Mutations in a nanobody designed against ribonuclease Z

The starting design is a nanobody that sits mainly along a helix near the C-terminal end of its target, an Aquirufa sequence annotated as ribonuclease Z. All structures and outcomes here are computed rather than measured, with each mutation's effect inferred from a modelled complex.

Target sequence: MDKTAYQSIDHYIESQDVDKHDRLQVIRKIMQQLIPESVEVISYHMPAFKWKGKIVAYFGAFKDHISLFPHASCIEAFQDQSKNYVMSKGTIQFPMNKELPQGLIREMIQFRIQEMELQIKMKKSK

Starting design: EVQLVESGGGVVQPGGSLRLSCAASGFTISRYIMYWYRQAAGIERELIASILSTGYKMYADSVKGRFTISRDNSENTMYLQMNSLRAEDTGLYYCVKSSFNLLRRGGVNDVWGQGTLVTVSS

Folding the sequences together gives this model.
């Protein structure tokens, strides 16, 4: 067994520095509230949520920030609303020295779910 | 009561343009995913364009680069600008409101307009 293999989101969170726990639980709760039919998984050694067999987003703790990985399309769609955060192609960082932007995170997850629903509909209509 | 009324259909020559409108009532269009579908005779309905509540737009390959979805939130109206029209674009065009609800039980029921006819013929 890999020594760094997390078995659950609970296990992952308990393995992180204590100052990260509440923020990780907040993001987890947002995901649970927005997608109650989803499944918690560990993927790429970090928490993720699956809905209808596809990853909605990953999230994880780092030395001085929490990252959300909501896919590149979401990052592109939210560039204006996220200009105060460090972003890359598929990632946004929430620094530990600032309050976690729960409203922004909710909107990004809602976008991902809408995008996934649309992608399913467009496959069926092909 | 939610209602969608399409307009702007008509007869146009190949290569021409049309702009379809969808006037919405009973809800705020910017809070929902909105779609354009089309249906040619004897064929299944095709989802051709969508606009997400954030304003993000997606298109079917068959119309990408020729059609543009948009909305005017102050008029509560969605549009489809159709350029470079082809005979195969002929069909009944529907405006559709998604009733997608993240906490739903038993599924999501979309609301459909009555459609507006587009005929592309030489």
């Amino acid at each position: 067994m890999d020594k760094t293999a997390y078995q659950s989101i609970d296990h992952y969170i308990e393995s992180q520095d204590v100052d990260k726990h509440d923020r990780l639980q907040v993001i987890r709760k947002i995901m649970q509230q927005l997608i109650p039919e989803s499944v918690e998984v560990i993927s790429y050694h970090m928490p993720a949520f699956k809905w209808k067999g596809k990853i909605v987003a990953y999230f994880g703790a780092f030395k001085d920030h929490i990252s959300l990985f909501p896919h590149a399309s979401c990052i592109e769609a939210f560039q204006d609303q996220s200009k105060n955060y460090v972003m890359s192609k598929g990632t946004i960082q929430f620094p530990m020295n600032k309050e976690l932007p729960q409203g922004l995170i909710r909107e990004m997850i809602q976008f991902r779910i809408q995008e996934m629903e649309l992608q399913i509909k467009m496959k069926k209509s092909k | 009561e939610v209602q969608l009324v399409e307009s702007g259909g008509g007869v146009v020559q190949p290569g021409g343009s049309l702009r379809l409108s969808c006037a919405a009532s009973g809800f705020t269009i910017s809070r929902y995913i909105m779609y354009w579908y089309r249906q040619a005779a004897g064929i299944e309905r095709e989802l051709i364009a969508s606009i997400l509540s954030t304003g993000y737009k997606m298109y079917a390959d068959s119309v990408k680069g020729r059609f543009t979805i948009s909305r005017d939130n102050s008029e509560n109206t969605m549009y489809l600008q159709m350029n470079s029209l082809r005979a195969e674009d002929t069909g009944l065009y529907y405006c559709v409101k998604s009733s997608f609800n993240l906490l739903r039980r038993g599924g999501v029921n979309d609301v459909w307009g009555q459609g507006t006819l587009v005929t592309v013929s030489s």

Numbering is sequential along each chain and follows no antibody scheme. In the binder's CDR2, Leu52, Thr54 and Tyr56 gather around target Phe111, while Ser50 and Met58 meet target Leu118. From CDR1, Ile33 touches target Gln114, and Tyr35 lies against target Leu118 and Lys121. In CDR3, Phe100 and Leu102 cover target Ile113, and Asp110 pairs with target Lys121. Each mutant is made from and compared with the reference, the best design so far.

Does D110P compromise predicted binding relative to the starting design? Yes, it does. Binder Asp110 forms a salt bridge with target Lys121, and with proline there the complex cannot be placed reliably. Losing the charge and constraining the CDR3 backbone are both plausible causes.

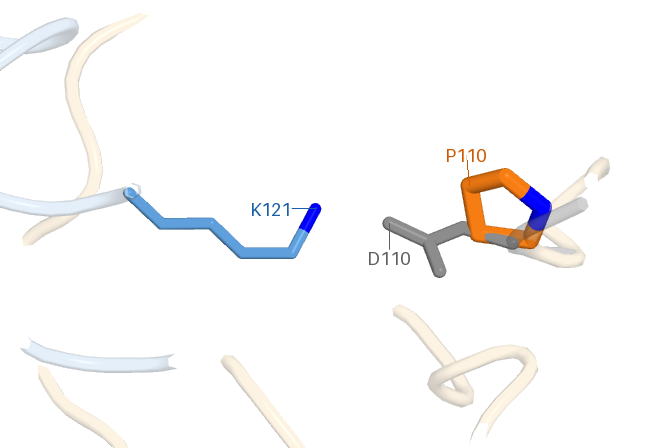
D110P is laid onto the reference pose beside target Lys121, with the old side chain gray, the new one orange and the target blue. Only one of the repeated predictions is pictured each time, with dashes for its possible hydrogen bonds; a bond that most other predictions lack is treated as absent in the text.

If L102K+R105T were made, would binding suffer? No, it is predicted to hold steady. Binder Leu102 rests on target Gln110 and Ile113, whereas lysine finds no lasting partner. Binder Arg105 only grazes target Pro36, whereas threonine hydrogen-bonds to target Glu117. The pose shifts, bringing binder Met58 onto target Glu115 but costing contacts with target Gln114 and Lys121. Gains and losses seem to cancel, and the reference stays.

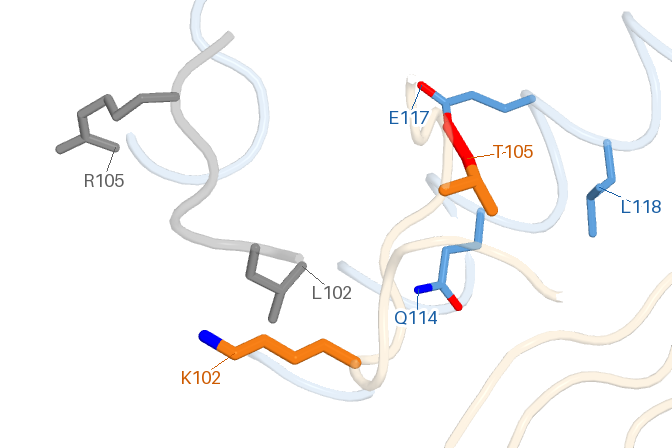
L102K+R105T is shown near target Gln114, Glu117 and Leu118, with the old binder laid onto the new pose.

Suppose L52T+L102K were present. Would the nanobody become a poorer binder? Yes, the prediction is for a poorer one, with no dependable pose. In the reference, binder Leu52 touches target Phe111, Gln114 and Glu115, and binder Leu102 covers target Gln110 and Ile113. Replacing both leucines with polar residues probably removes too much hydrophobic packing, though their effects cannot be separated.

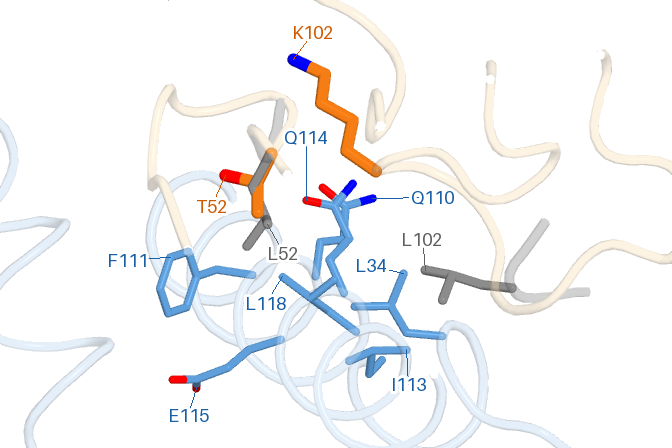
L52T+L102K is laid onto the reference pose near target Gln110, Phe111, Ile113, Gln114 and Glu115.

Is Y56N likely to hurt the interaction with the target? Yes, it is expected to. Binder Tyr56 leans on target Phe111, and the asparagine mutant has no clear placement. A short amide presumably cannot replace a broad aromatic ring against phenylalanine.

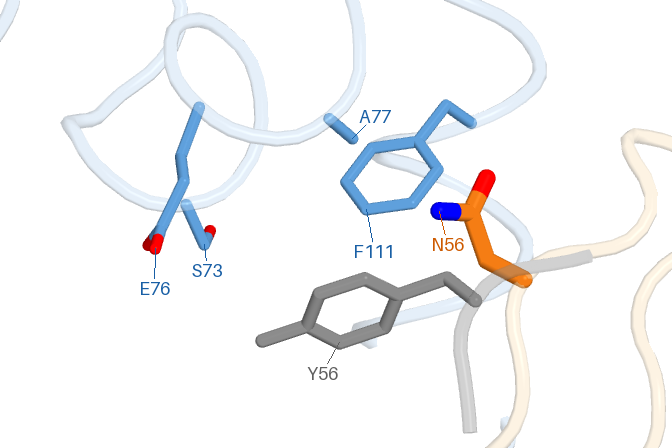
Y56N is shown with target Ser73, Glu76, Ala77 and Phe111.

How would binding shift if the binder took on S50R+Y59M? It is predicted to weaken. Binder Ser50 sits against target Leu118 and binder Tyr59 brushes target Met122, while the mutant's pose is uncertain. A long, charged arginine may fit badly against leucine, but the methionine could also contribute.

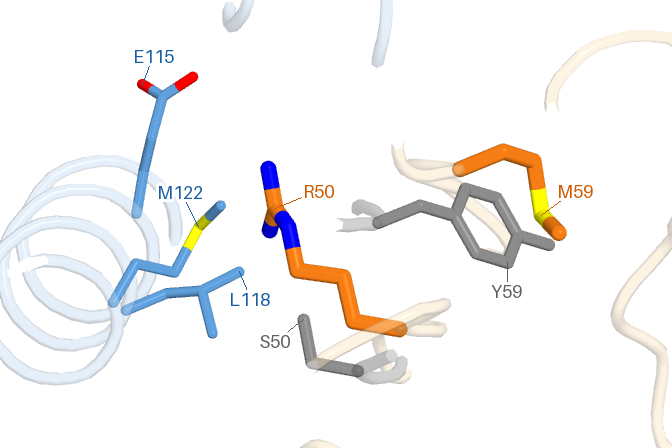
S50R+Y59M is shown with target Glu115, Leu118 and Met122.

Does S53G+D110Y compromise binding relative to the reference? Yes, modelled binding is weaker. Binder Ser53 hydrogen-bonds to target Gln114, and binder Asp110 offsets the charge of target Lys121. The mutant has neither that hydroxyl nor that carboxylate and yields no trustworthy pose. Either loss could be responsible.

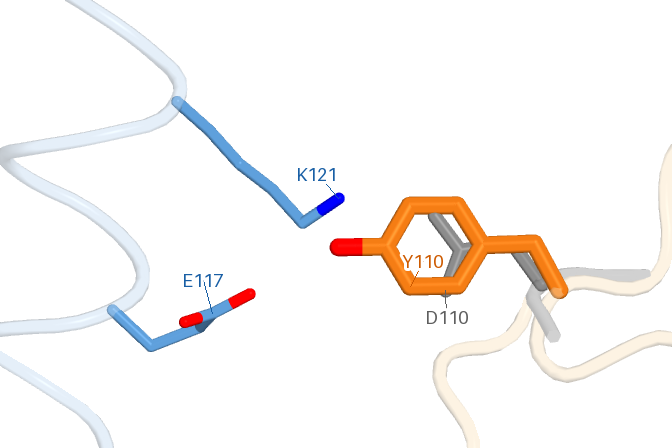
D110Y is laid onto the reference pose beside target Glu117 and Lys121.

If Y59F were made, would binding suffer? No, computed binding holds steady. Either ring at binder position 59 only skims target Met122, so the hydroxyl appears to matter little. The starting design remains the reference.

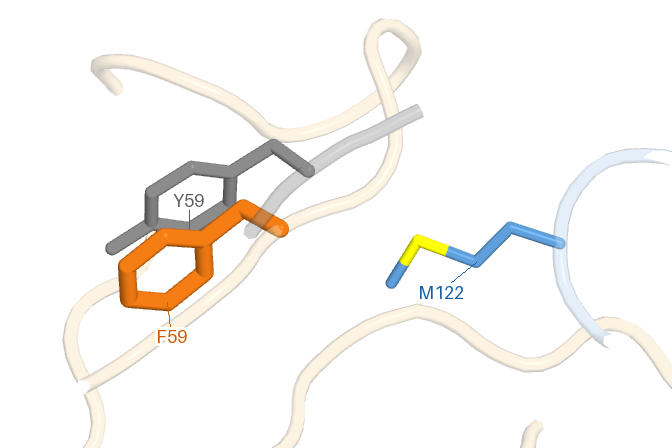
Y59F is shown with target Met122.

Suppose Y35E+L102I were present. Would the nanobody become a poorer binder? No, it is predicted to be a far better one. Where binder Tyr35 lies against target Leu118 and Lys121, glutamate forms a salt bridge with the lysine. Binder Ile102 keeps leucine's contacts with target Gln110 and Ile113.

Elsewhere, binder Tyr37 gains a hydrogen bond to target Lys121, and binder Leu52 and Tyr56 reach target Leu118 and Ser73, respectively. Binder Leu52 and Ser53 let go of target Gln114, and binder Phe100 leaves target Trp51. Better polar pairing around the lysine is a likely explanation, but neither mutation is tested alone. Both are carried into the new reference.

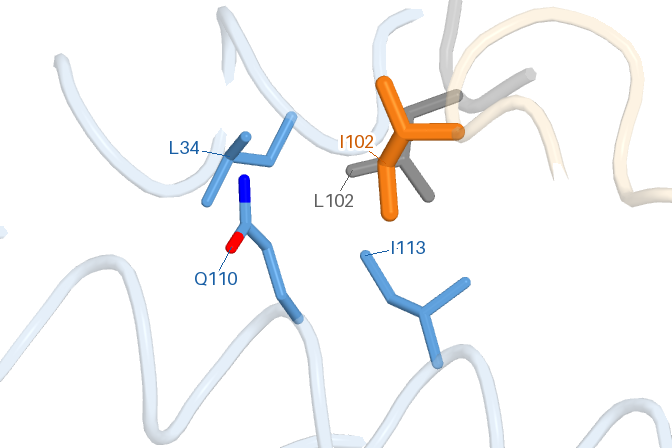
L102I is shown with target Leu34, Gln110 and Ile113.

Is T54V likely to hurt the interaction? No, it is expected to help. In the current reference, binder Thr54 touches target Phe78, while valine settles against target Ala77 and Phe111. Exchanging a hydroxyl for a methyl preserves the branched shape and probably suits this nonpolar patch better. T54V joins the reference.

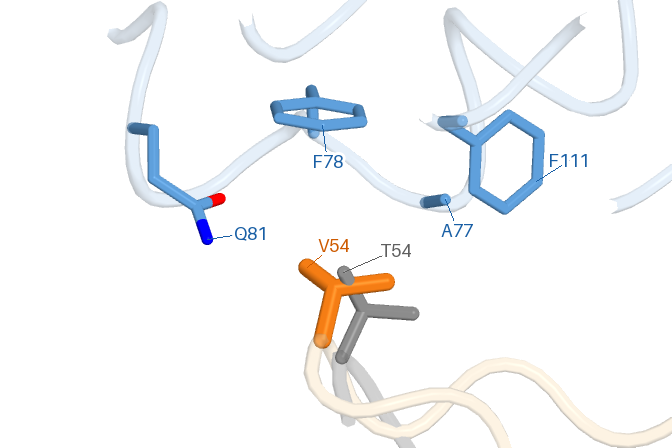
T54V is shown with target Ala77, Phe78, Gln81 and Phe111.

How would binding shift if the binder took on S50I? The prediction is that it weakens. Isoleucine keeps serine's contact with target Leu118 and adds target Met122, and binder Ile33 also reaches that leucine. However, binder Glu46 leaves target Ser125, binder Ile102 leaves target Ile113, and binder Arg105 loses a salt bridge to target Glu37. The added bulk may gain local packing at the expense of the wider fit.

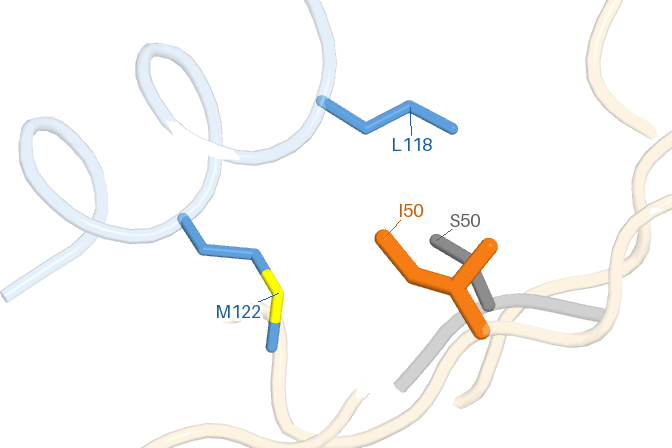
S50I is shown with target Leu118 and Met122.

Does L52Y compromise predicted binding relative to the reference? Yes, severely. Binder Leu52 nestles against target Phe111 and Leu118, and with tyrosine no convincing pose emerges. The larger, rigid ring probably does not fit the space that leucine fills.

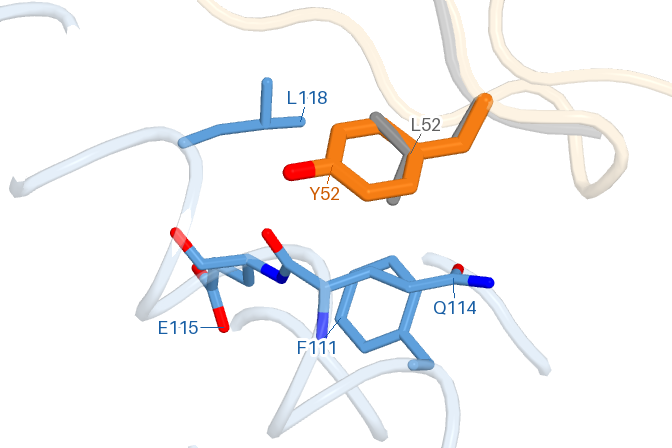
L52Y is laid onto the reference pose near target Phe111, Gln114, Glu115 and Leu118.

If S98M were made, would binding suffer? Yes, it is predicted to suffer. Binder Ser98, in CDR3, has no stable target contact, and methionine only grazes target Leu118 and Lys121. Meanwhile binder Arg105 loses its packing against target Trp51 and Ile113, which suggests that the larger residue disturbs the loop.

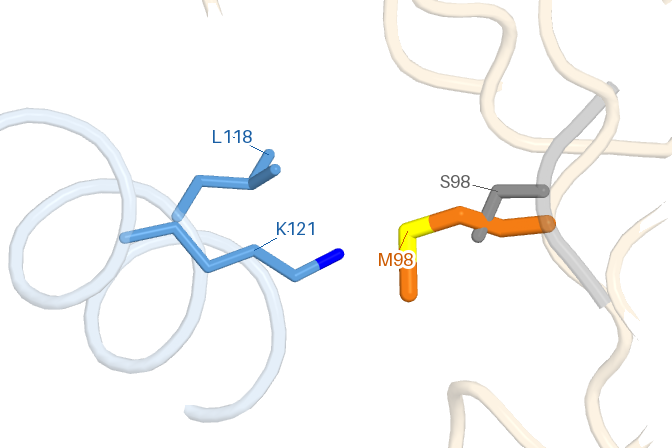
S98M is shown with target Leu118 and Lys121.

Suppose I29L+E35Y were present. Would the nanobody become a poorer binder? Yes, a far poorer one is predicted. Binder position 29, in CDR1, makes no consistent target contact with either side chain. Restoring binder Tyr35 trades the salt bridge to target Lys121 for contact with target Leu118, which binder Ser50 no longer touches. This points toward position 35, although an indirect effect of I29L remains possible.

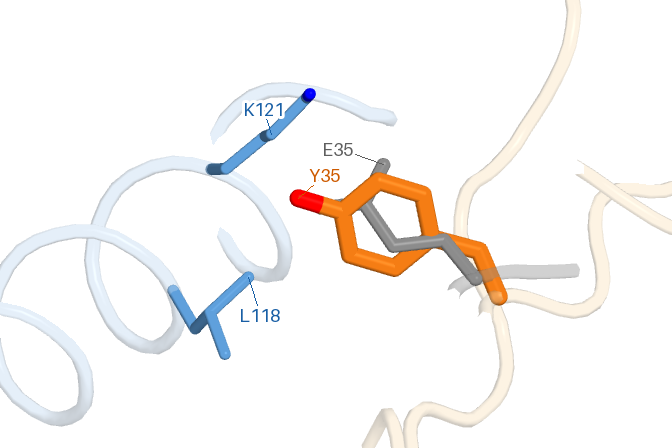
E35Y is shown with target Leu118 and Lys121.

Is L52Y+S98M likely to hurt the interaction? Yes, it is expected to hurt it greatly. The mutant replaces the leucine that meets target Phe111 and Leu118, enlarges a serine with no regular partner, and cannot be placed with confidence. Each mutation is unfavorable alone, and combining them brings no rescue.

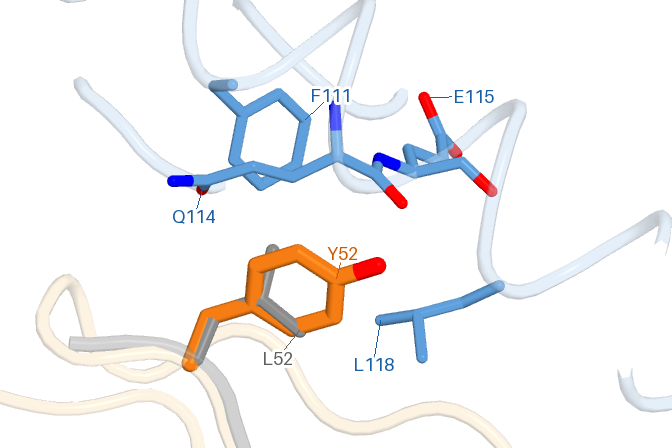
L52Y is overlaid on the reference pose with target Phe111, Gln114, Glu115 and Leu118.

How would binding shift if the binder took on G107R? It is predicted to stay about the same. Binder Gly107, in CDR3, has no persistent target contact, while arginine lightly touches target Leu118 and Lys121. Binder Ile102 gains contact with target Gln114, but binder Glu35 loses its salt bridge. The contacts do not explain why that loss costs so little. The mutation is not kept.

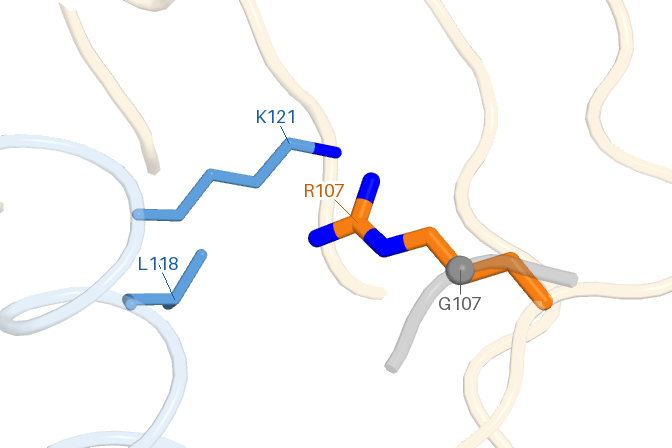
G107R is shown with target Leu118 and Lys121.

The best design overall carries Y35E+T54V+L102I. It is predicted to bind far better than the starting design, and its interface is modelled with confidence.

Final design: EVQLVESGGGVVQPGGSLRLSCAASGFTISRYIMEWYRQAAGIERELIASILSVGYKMYADSVKGRFTISRDNSENTMYLQMNSLRAEDTGLYYCVKSSFNILRRGGVNDVWGQGTLVTVSS

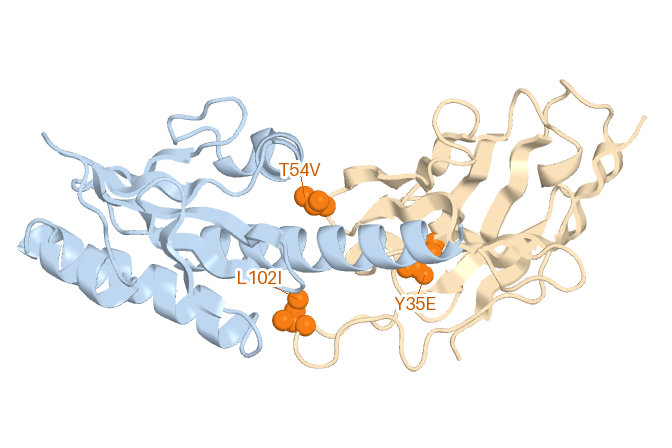
The final complex is shown with the target pale blue, the binder pale orange and the side chains of Y35E+T54V+L102I as orange spheres.

The predictions favor a binder that covers the target's nonpolar Phe111, Ile113, Leu118 and Met122 with closely fitting side chains. On the binder, that means leucine at 52, a small hydrophobe such as valine at 54 and an aromatic ring at 56, supported by Met58 and an aliphatic residue at 102. They also favor an acidic partner for target Lys121, supplied by binder Glu35, although one mutant holds level without that bridge. Binder positions 59 and 107 tolerate the changes tried. The predictions disfavor extra bulk at binder positions 50 and 98, tyrosine at 52, a short polar residue at 56, and replacing Asp110 with proline.